# Designing a minibinder for a prevent-host-death family protein

The target is a prevent-host-death family protein from Bacteroidota.

Target sequence: MSNETETLKDKLVSHHEGTHAKISFVEGKPIAVVEANSTYIPIEEFKKTFEEIGKLVESKKISKLIFDKRKLTVFHQPSMEWYFTEWKEQMWHKGLKTHRKILPDNKVFQQSVKIGREKIKEENPNLKFNEMDIQYKDSLQDAIDN

Starting binder: NPPLTPEERKQMRKYLRAVIAIAKAVLAKGEVTEEYLDVFRWYLKFFQKLAVNPSEETRRLIEELIRLVEEIKRRLQ

Computed backbone of the complex, before any changes:
């Protein structure tokens, strides 16, 4: 059995538990966490999940979003115009300027994410996405702390 | 870019099979969209670039993804 159980110093408060993703926030900090609960998030359900995160950003003044992708097998976000050119732009203007990504332990997946991000930067040089603080972390507590 | 290790090639095939499975599901459900076409074309280019001197199995999988992308494109026309 996997030993992926994480011991956290911080307390997570559940906000929304969906079939394909769970949204939480860190008690006492302006940090939200979205965790993939399946190997793939259908595009329409991805959009609904991120609309729900947007509500949390407004109500809790979230400034950092942690996306835990460790259960994902397929990642399609680089090809989604809405997510990169609209959702992230709107959230940046609302104060969400810090993103942390936790990737599955698959180097090919990790490479695909990096290449996808670079392509979006090349095709959209003027978006606030290019000014965001985006880093990759190995654990949830590290993503919370840094 | 360094060549893939044997374990990384295995990870690549697993990932490629997952992408193929999703493309097949999209076609079977009739949920074909331009957004899905863009996703699968991106993955096709990614795997074609990554799979230098591919094994016969990897070549067959890439050929299958090519066929699926063309069918998705055809249904959008």
């Amino acid at each position: 059995m996997s030993n992926e159980t994480e011991t956290l110093k911080d307390k997570l408060v559940s906000h929304h538990e969906g079939t394909h993703a769970k949204i939480s926030f860190v008690e006492g900090k302006p940090i939200a966490v979205v965790e993939a609960n399946s190997t793939y998030i259908p595009i329409e359900e991805f959009k609904k999940t991120f609309e729900e995160i947007g509500k949390l950003v407004e109500s809790k003044k979230i400034s950092k979003l942690i996306f835990d992708k460790r259960k994902l097998t397929v990642f399609h976000q680089p090809s989604m115009e809405w997510y990169f050119t609209e959702w992230k732009e709107q959230m940046w203007h609302k104060g969400l300027k810090t993103h942390r990504k936790i990737l599955p332990d698959n180097k090919v997946f990790q490479q695909s994410v990096k290449i996808g991000r670079e392509k979006i930067k090349e095709e959209n040089p003027n978006l606030k996405f290019n000014e965001m603080d985006i880093q990759y972390k190995d654990s949830l507590q590290d993503a919370i702390d840094n | 870019n360094p060549p893939l290790t044997p374990e990384e090639r295995k990870q690549m095939r697993k990932y490629l099979r997952a992408v193929i499975a999703i493309a097949k599901a999209v076609l079977a459900k009739g949920e074909v969209t331009e957004e899905y076409l863009d996703v699968f074309r991106w993955y096709l280019k990614f795997f074609q670039k990554l799979a230098v001197n591919p094994s016969e199995e990897t070549r067959r999988l890439i050929e299958e993804l090519i066929r699926l992308v063309e069918e998705i494109k055809r249904r959008l026309q």

All structures and binding outcomes here are computed predictions, not laboratory measurements.

## Candidate 1

Q: The binder's Glu8, Ala18 and Val39 touch the target's Lys107, Thr73 and His76, respectively. What does E8Y/A18G/V39A do?

A: This candidate is predicted to bind more tightly and becomes the parent sequence. On the target, Tyr8 meets Lys107 and Val108 and hydrogen-bonds to Gln111, Gly18 grazes Thr73, and Ala39 touches His76 and Pro78. No single change can take the credit.

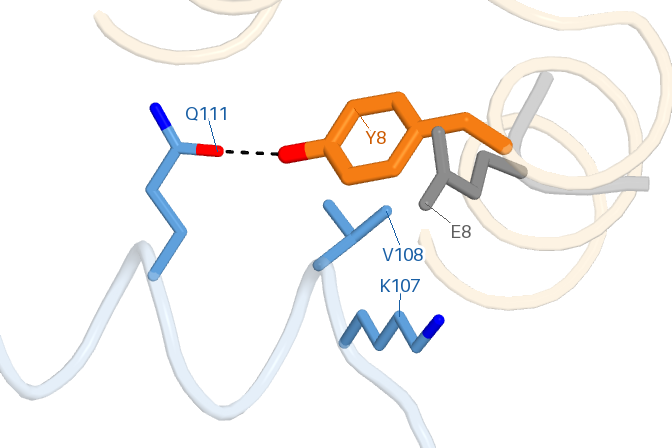
E8Y near target Lys107, Val108 and Gln111, with the old side chain gray, the new one orange and target residues blue. The close-ups each come from a single predicted structure, whose polar contacts are dashed; some don't hold up in repeat predictions, and the text doesn't count them.

## Candidate 2

Q: Binder Ile22 rests against target Tyr40 and Val74, and Ala39 against target His76 and Pro78. How does I22V/A39V fare?

A: It is predicted to bind much more tightly, and both changes are kept. Val22 retains isoleucine's partners, the restored Val39 touches His76, and binder Val26 and Glu31 now reach target Tyr40. The smaller side chain at 22 may let the binder settle closer, though neither change is isolated.

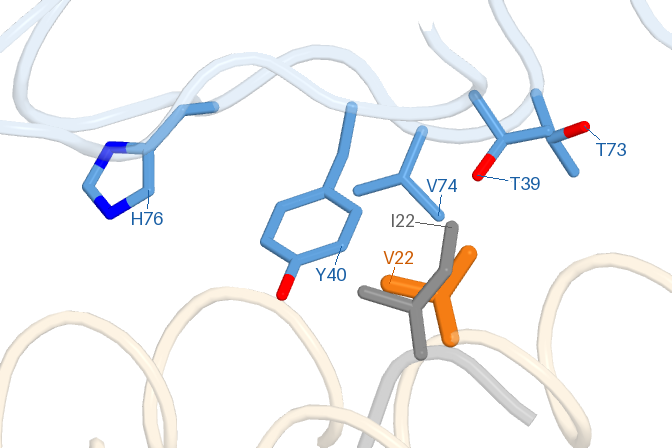
I22V beside target Tyr40 and Val74.

## Candidate 3

Q: Tyr43, in the binder's second helix, touches target Val74 and hydrogen-bonds to the backbone of target Phe75. What follows from Y43H?

A: The change is predicted to stabilize the complex and joins the parent sequence. His43 keeps the hydrogen bond and lies against Phe75, while binder Gly18 gains a backbone hydrogen bond to target Thr73. A shorter polar ring plausibly allows a snugger fit.

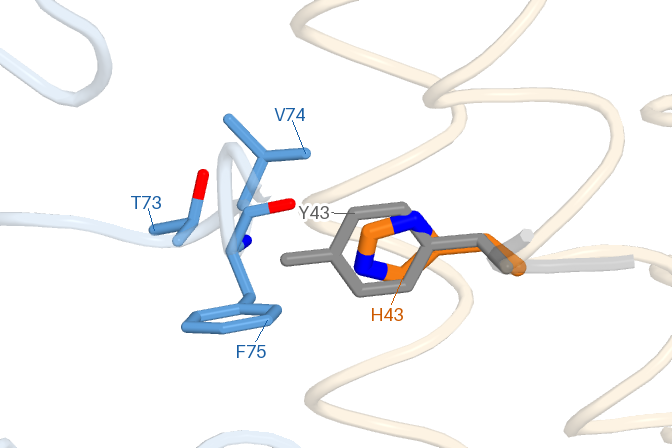
Y43H with target Thr73, Val74 and Phe75.

## Candidate 4

Q: Binder Tyr8 contacts target Val108 and Gln111, Tyr15 covers target Val108, Phe109 and Ser112, and Phe46 meets target Val108, Ser112 and Ile115. What about Y8M/Y15N/F46L?

A: Predicted binding is much weaker than for the parent sequence. Met8 touches only target Lys107 and Leu46 only Ser112, while Asn15 keeps Val108 and hydrogen-bonds to target Asn106. Removing the rings probably leaves this largely hydrophobic target helix poorly covered.

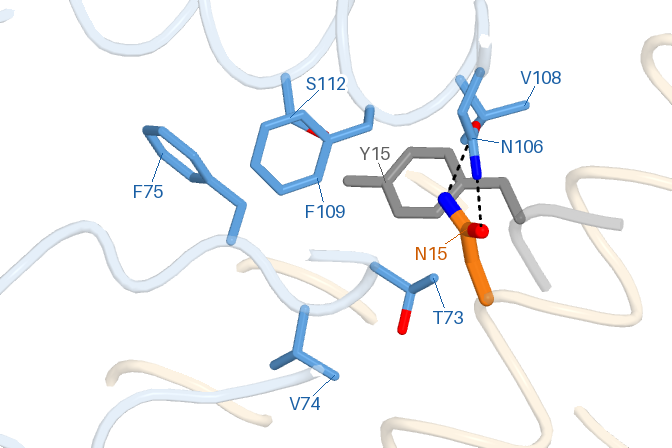
Y15N among target Asn106, Val108, Phe109 and Ser112.

## Candidate 5

Q: Gln11, in the binder's first helix, leans on target Asn106 and hydrogen-bonds to the backbone of target Lys107. What happens with Q11G?

A: The candidate is predicted to bind more weakly. Gly11 retains only this position's backbone hydrogen bond to Asn106. The missing side-chain contacts, and perhaps glycine's flexibility, could explain the loss.

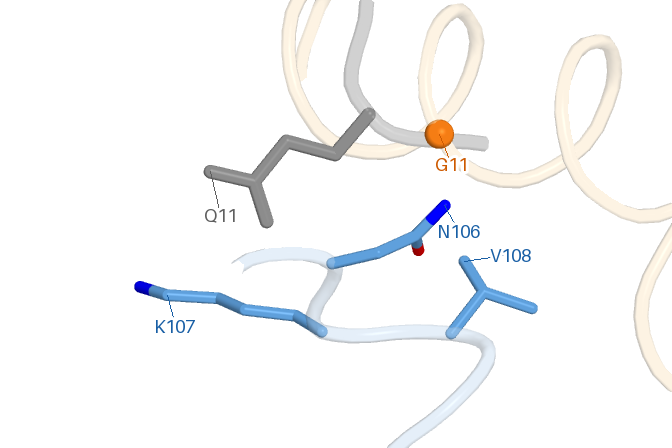
Q11G beside target Asn106, Lys107 and Val108.

## Candidate 6

Q: Binder Tyr8, Gln11 and Tyr15 hydrogen-bond to target Gln111, Lys107 and Ser112, respectively. How does Y8E/Q11E/Y15F compare with the parent sequence?

A: These changes are predicted to destabilize the complex. Glu11 keeps glutamine's bonds and Phe15 keeps the ring contacts, but the bonds to Gln111 and Ser112 disappear. Those losses or the added negative charge may be responsible.

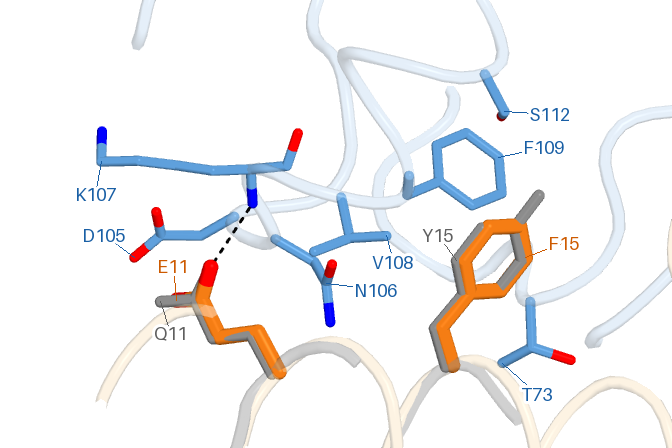
Y15F and Q11E with target Asn106, Lys107, Phe109 and Ser112.

## Candidate 7

Q: Leu50, in the binder's second helix, only brushes target Val108. What does L50P do?

A: Much weaker binding is predicted. Pro50 makes no lasting target contact, and binder Met12 and Gly18 lose their links to target Val108 and Thr73. Proline lacks the backbone hydrogen that a helix needs, so it probably distorts the scaffold.

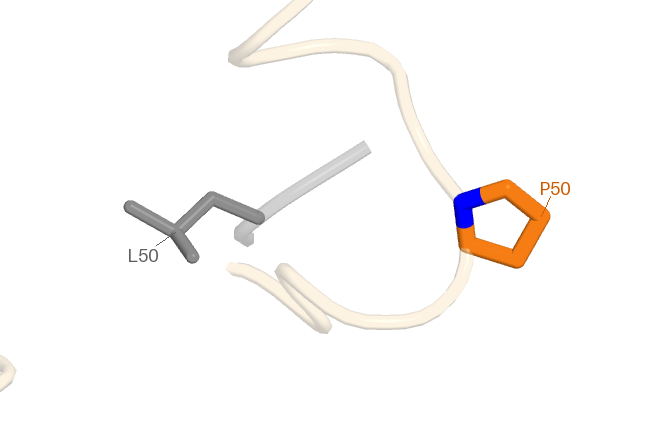
L50P, with the old binder laid onto the new pose and no target residue close enough to draw.

## Candidate 8

Q: Binder Gln11 spans target Asn106 and the Lys107 backbone. How does Q11T, a shorter polar side chain, fare?

A: It is predicted to destabilize the complex greatly. Thr11 touches target Asn106 and Val108 but loses the Lys107 bond. Threonine is probably too short to make it, and branching next to the backbone suits helices poorly.

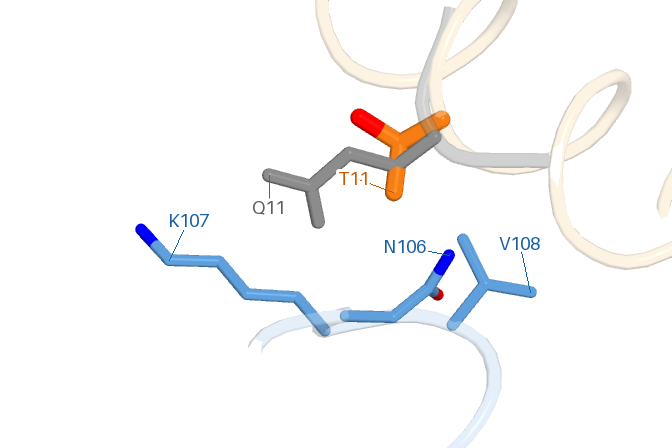
Q11T near target Asn106, Lys107 and Val108.

## Candidate 9

Q: Binder Tyr8 lies against target Val108 and hydrogen-bonds to target Gln111. What is the effect of Y8A?

A: Predicted binding is about the same, and the parent sequence stays. Ala8 loses the hydrogen bond and scarcely reaches Val108, suggesting that the tyrosine's contacts contribute little.

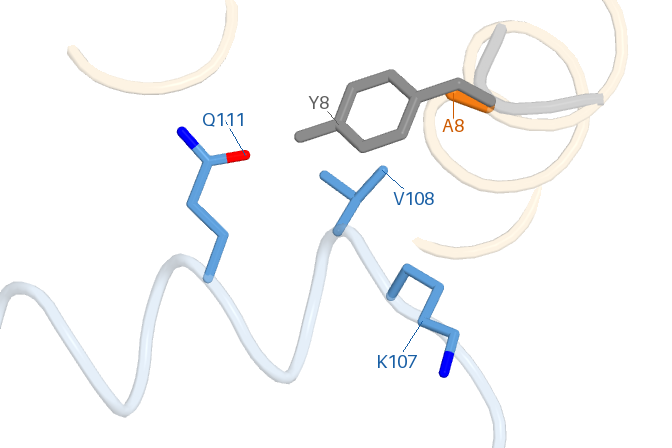
Y8A with target Lys107, Val108 and Gln111.

## Candidate 10

Q: Binder Tyr15 sits on target Val108, Phe109 and Ser112, and Tyr36 on target Tyr40 and His76. What comes of Y15T/Y36F?

A: This candidate is predicted to bind more weakly. Phe36 keeps its neighbours and adds target Pro42, while Thr15 bonds to target Asn106 but gives up Phe109 and Ser112. The missing ring at 15 seems the likelier cause, though the changes are not separated.

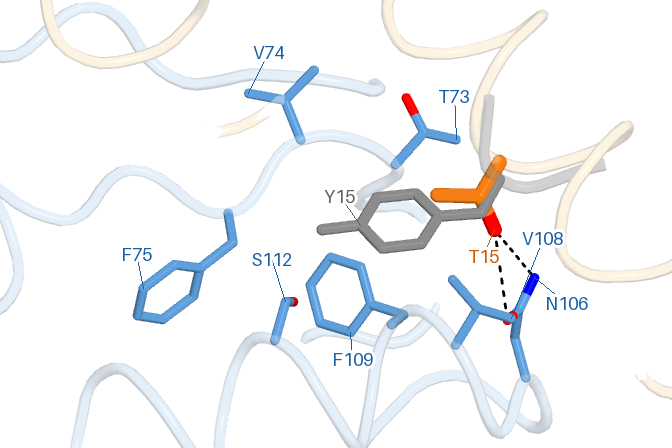
Y15T among target Asn106, Val108, Phe109 and Ser112.

## Candidate 11

Q: Met12, in the binder's first helix, touches target Val108. What about M12V?

A: The complex's predicted stability is essentially unchanged, and the parent sequence keeps methionine. Val12 still meets Val108, so a smaller hydrophobic side chain appears sufficient.

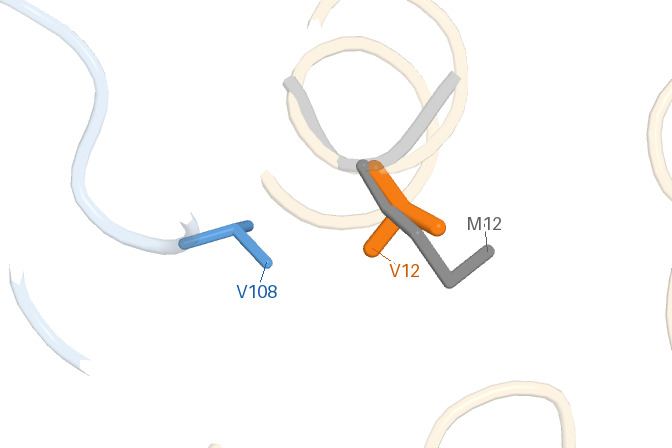
M12V beside target Val108.

## Candidate 12

Q: Binder Gln11 hydrogen-bonds to the target's Lys107 backbone, and Tyr15 to its Ser112. How does Q11R/Y15F perform?

A: Weaker binding is predicted. Arg11 holds only the backbone bond to target Asn106, and Phe15 keeps the ring contacts but has no hydroxyl for Ser112. Either lost hydrogen bond could matter.

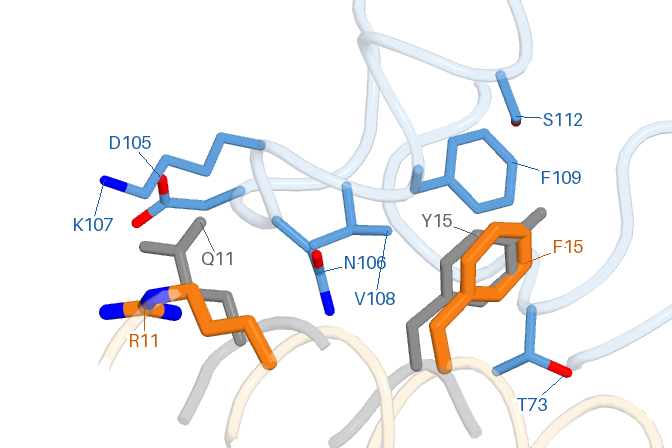
Y15F and Q11R near target Asn106, Lys107, Phe109 and Ser112.

## Candidate 13

Q: Binder Gln11 lies along target Asn106 and bonds to target Lys107. What does the hydrophobic change Q11I do?

A: The candidate is predicted to bind far more weakly. Like threonine, Ile11 touches target Asn106 and Val108 without bonding to Lys107. Hydrophobic contact apparently cannot replace the amide, and branching may add strain.

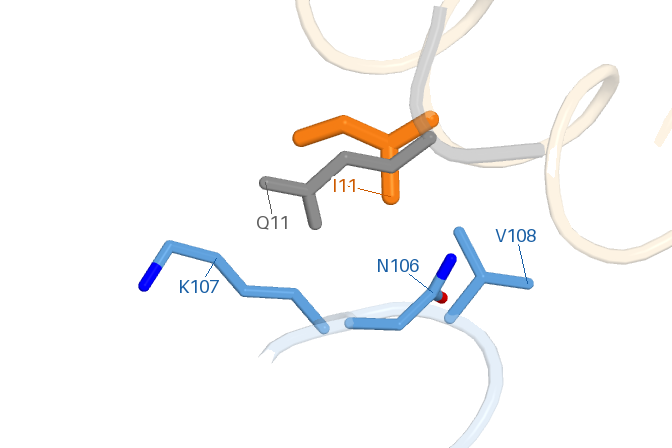
Q11I with target Asn106, Lys107 and Val108.

## Candidate 14

Q: Binder Gln11 engages target Asn106 and Lys107, while Gly18 hydrogen-bonds through its backbone to target Thr73. What happens with Q11E/G18A?

A: The pair is predicted to destabilize the complex severely. The binder shifts, leaving Glu11 without a steady partner and Ala18 just grazing target Gln77. Since Glu11 keeps its contacts in candidate 6, crowding by the new methyl group is a plausible but unproven cause.

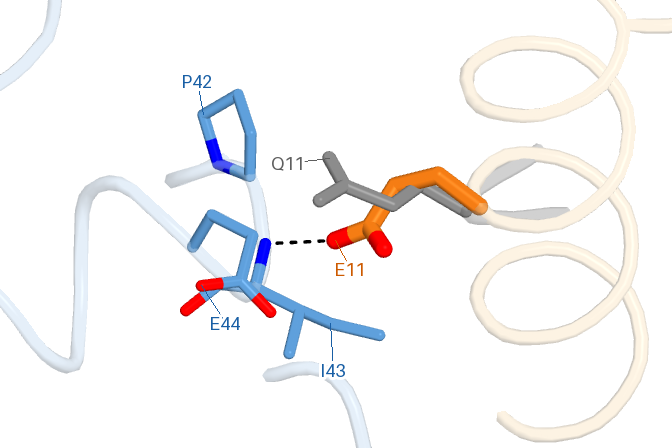
Q11E, with the old binder laid onto the new pose, near target Pro42, Ile43 and Glu44.

## Candidate 15

Q: Binder Gly18 bonds to target Thr73, and Phe46 covers target Val108, Ser112 and Ile115. What does G18S/F46Q bring?

A: Binding is predicted to be much weaker. Ser18 hardly meets Thr73, Gln46 only skims Ser112 and Ile115, and binder Tyr15 loses its Ser112 hydrogen bond. Added bulk at 18 and lost hydrophobic cover at 46 may both contribute.

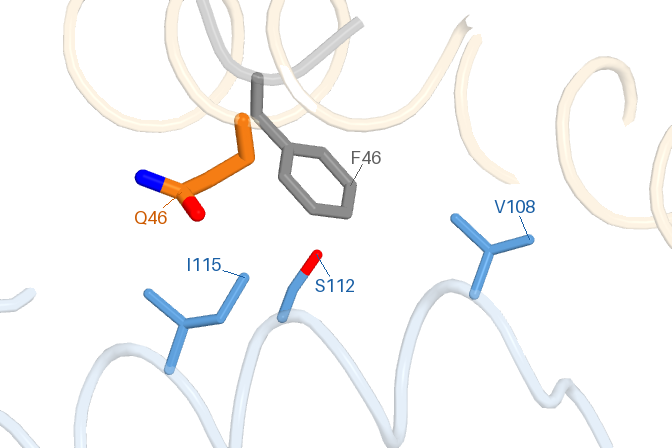
F46Q beside target Val108, Ser112 and Ile115.

## Candidate 16

Q: Binder Gln11 contacts target Asn106 and the Lys107 backbone. How does the aromatic change Q11Y fare?

A: This candidate is predicted to bind far more weakly. No reliable bound arrangement emerges, so contacts cannot explain the result.

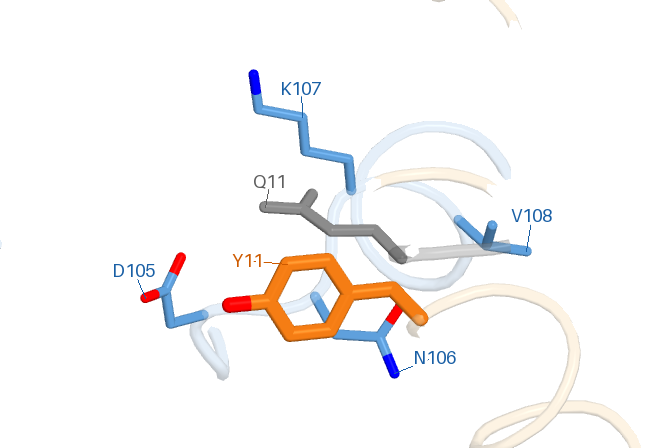
Q11Y near target Asp105, Asn106, Lys107 and Val108.

## Candidate 17

Q: Binder His43 rests on target Phe75 and hydrogen-bonds to its backbone. What results from H43V?

A: The change is predicted to destabilize the complex sharply. Val43 has no persistent target contact, and binder Gly18 loses its bond to target Thr73. Unlike histidine and tyrosine, valine has no side-chain group for hydrogen bonding and probably lacks the reach.

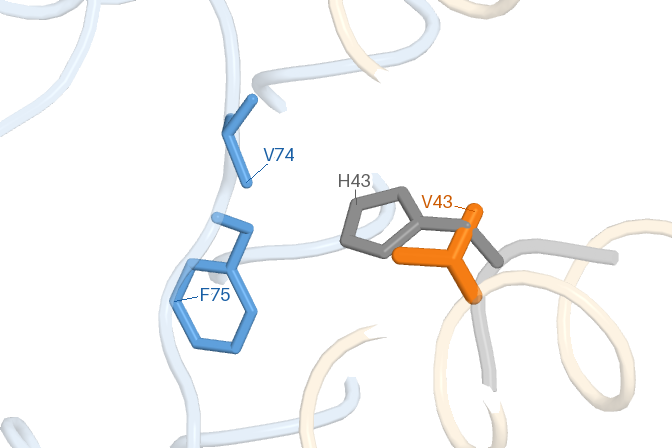
H43V with target Val74 and Phe75.

## What this target wants from a binder

The best design is candidate 3, which carries E8Y/A18G/I22V/Y43H and is predicted to bind much more tightly than the start.

Final binder: NPPLTPEYRKQMRKYLRGVIAVAKAVLAKGEVTEEYLDVFRWHLKFFQKLAVNPSEETRRLIEELIRLVEEIKRRLQ

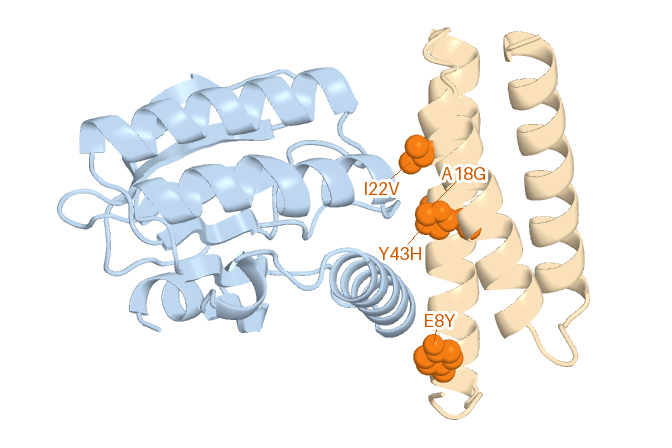
The final complex, with the target pale blue, the binder pale orange and side chains that differ from the start as orange spheres.

The predictions most clearly favor two binder side chains that hydrogen-bond to the target's backbone: Gln11 to Lys107 and His43 to Phe75. Combined changes also point to aromatic rings at binder positions 15 and 46, covering the target helix from Val108 to Ile115, with the Tyr15 hydroxyl bonding to Ser112. With similar uncertainty, they favor compact Gly18, Val22 and Val39 against the target loops around Thr73, Tyr40 and His76.

Binder position 8 tolerates alanine, and position 12 tolerates valine. The predictions argue against replacing Gln11, putting valine at 43, removing the rings at 15 and 46, probably enlarging Gly18, and placing proline at helical position 50, even though that site hardly contacts the target.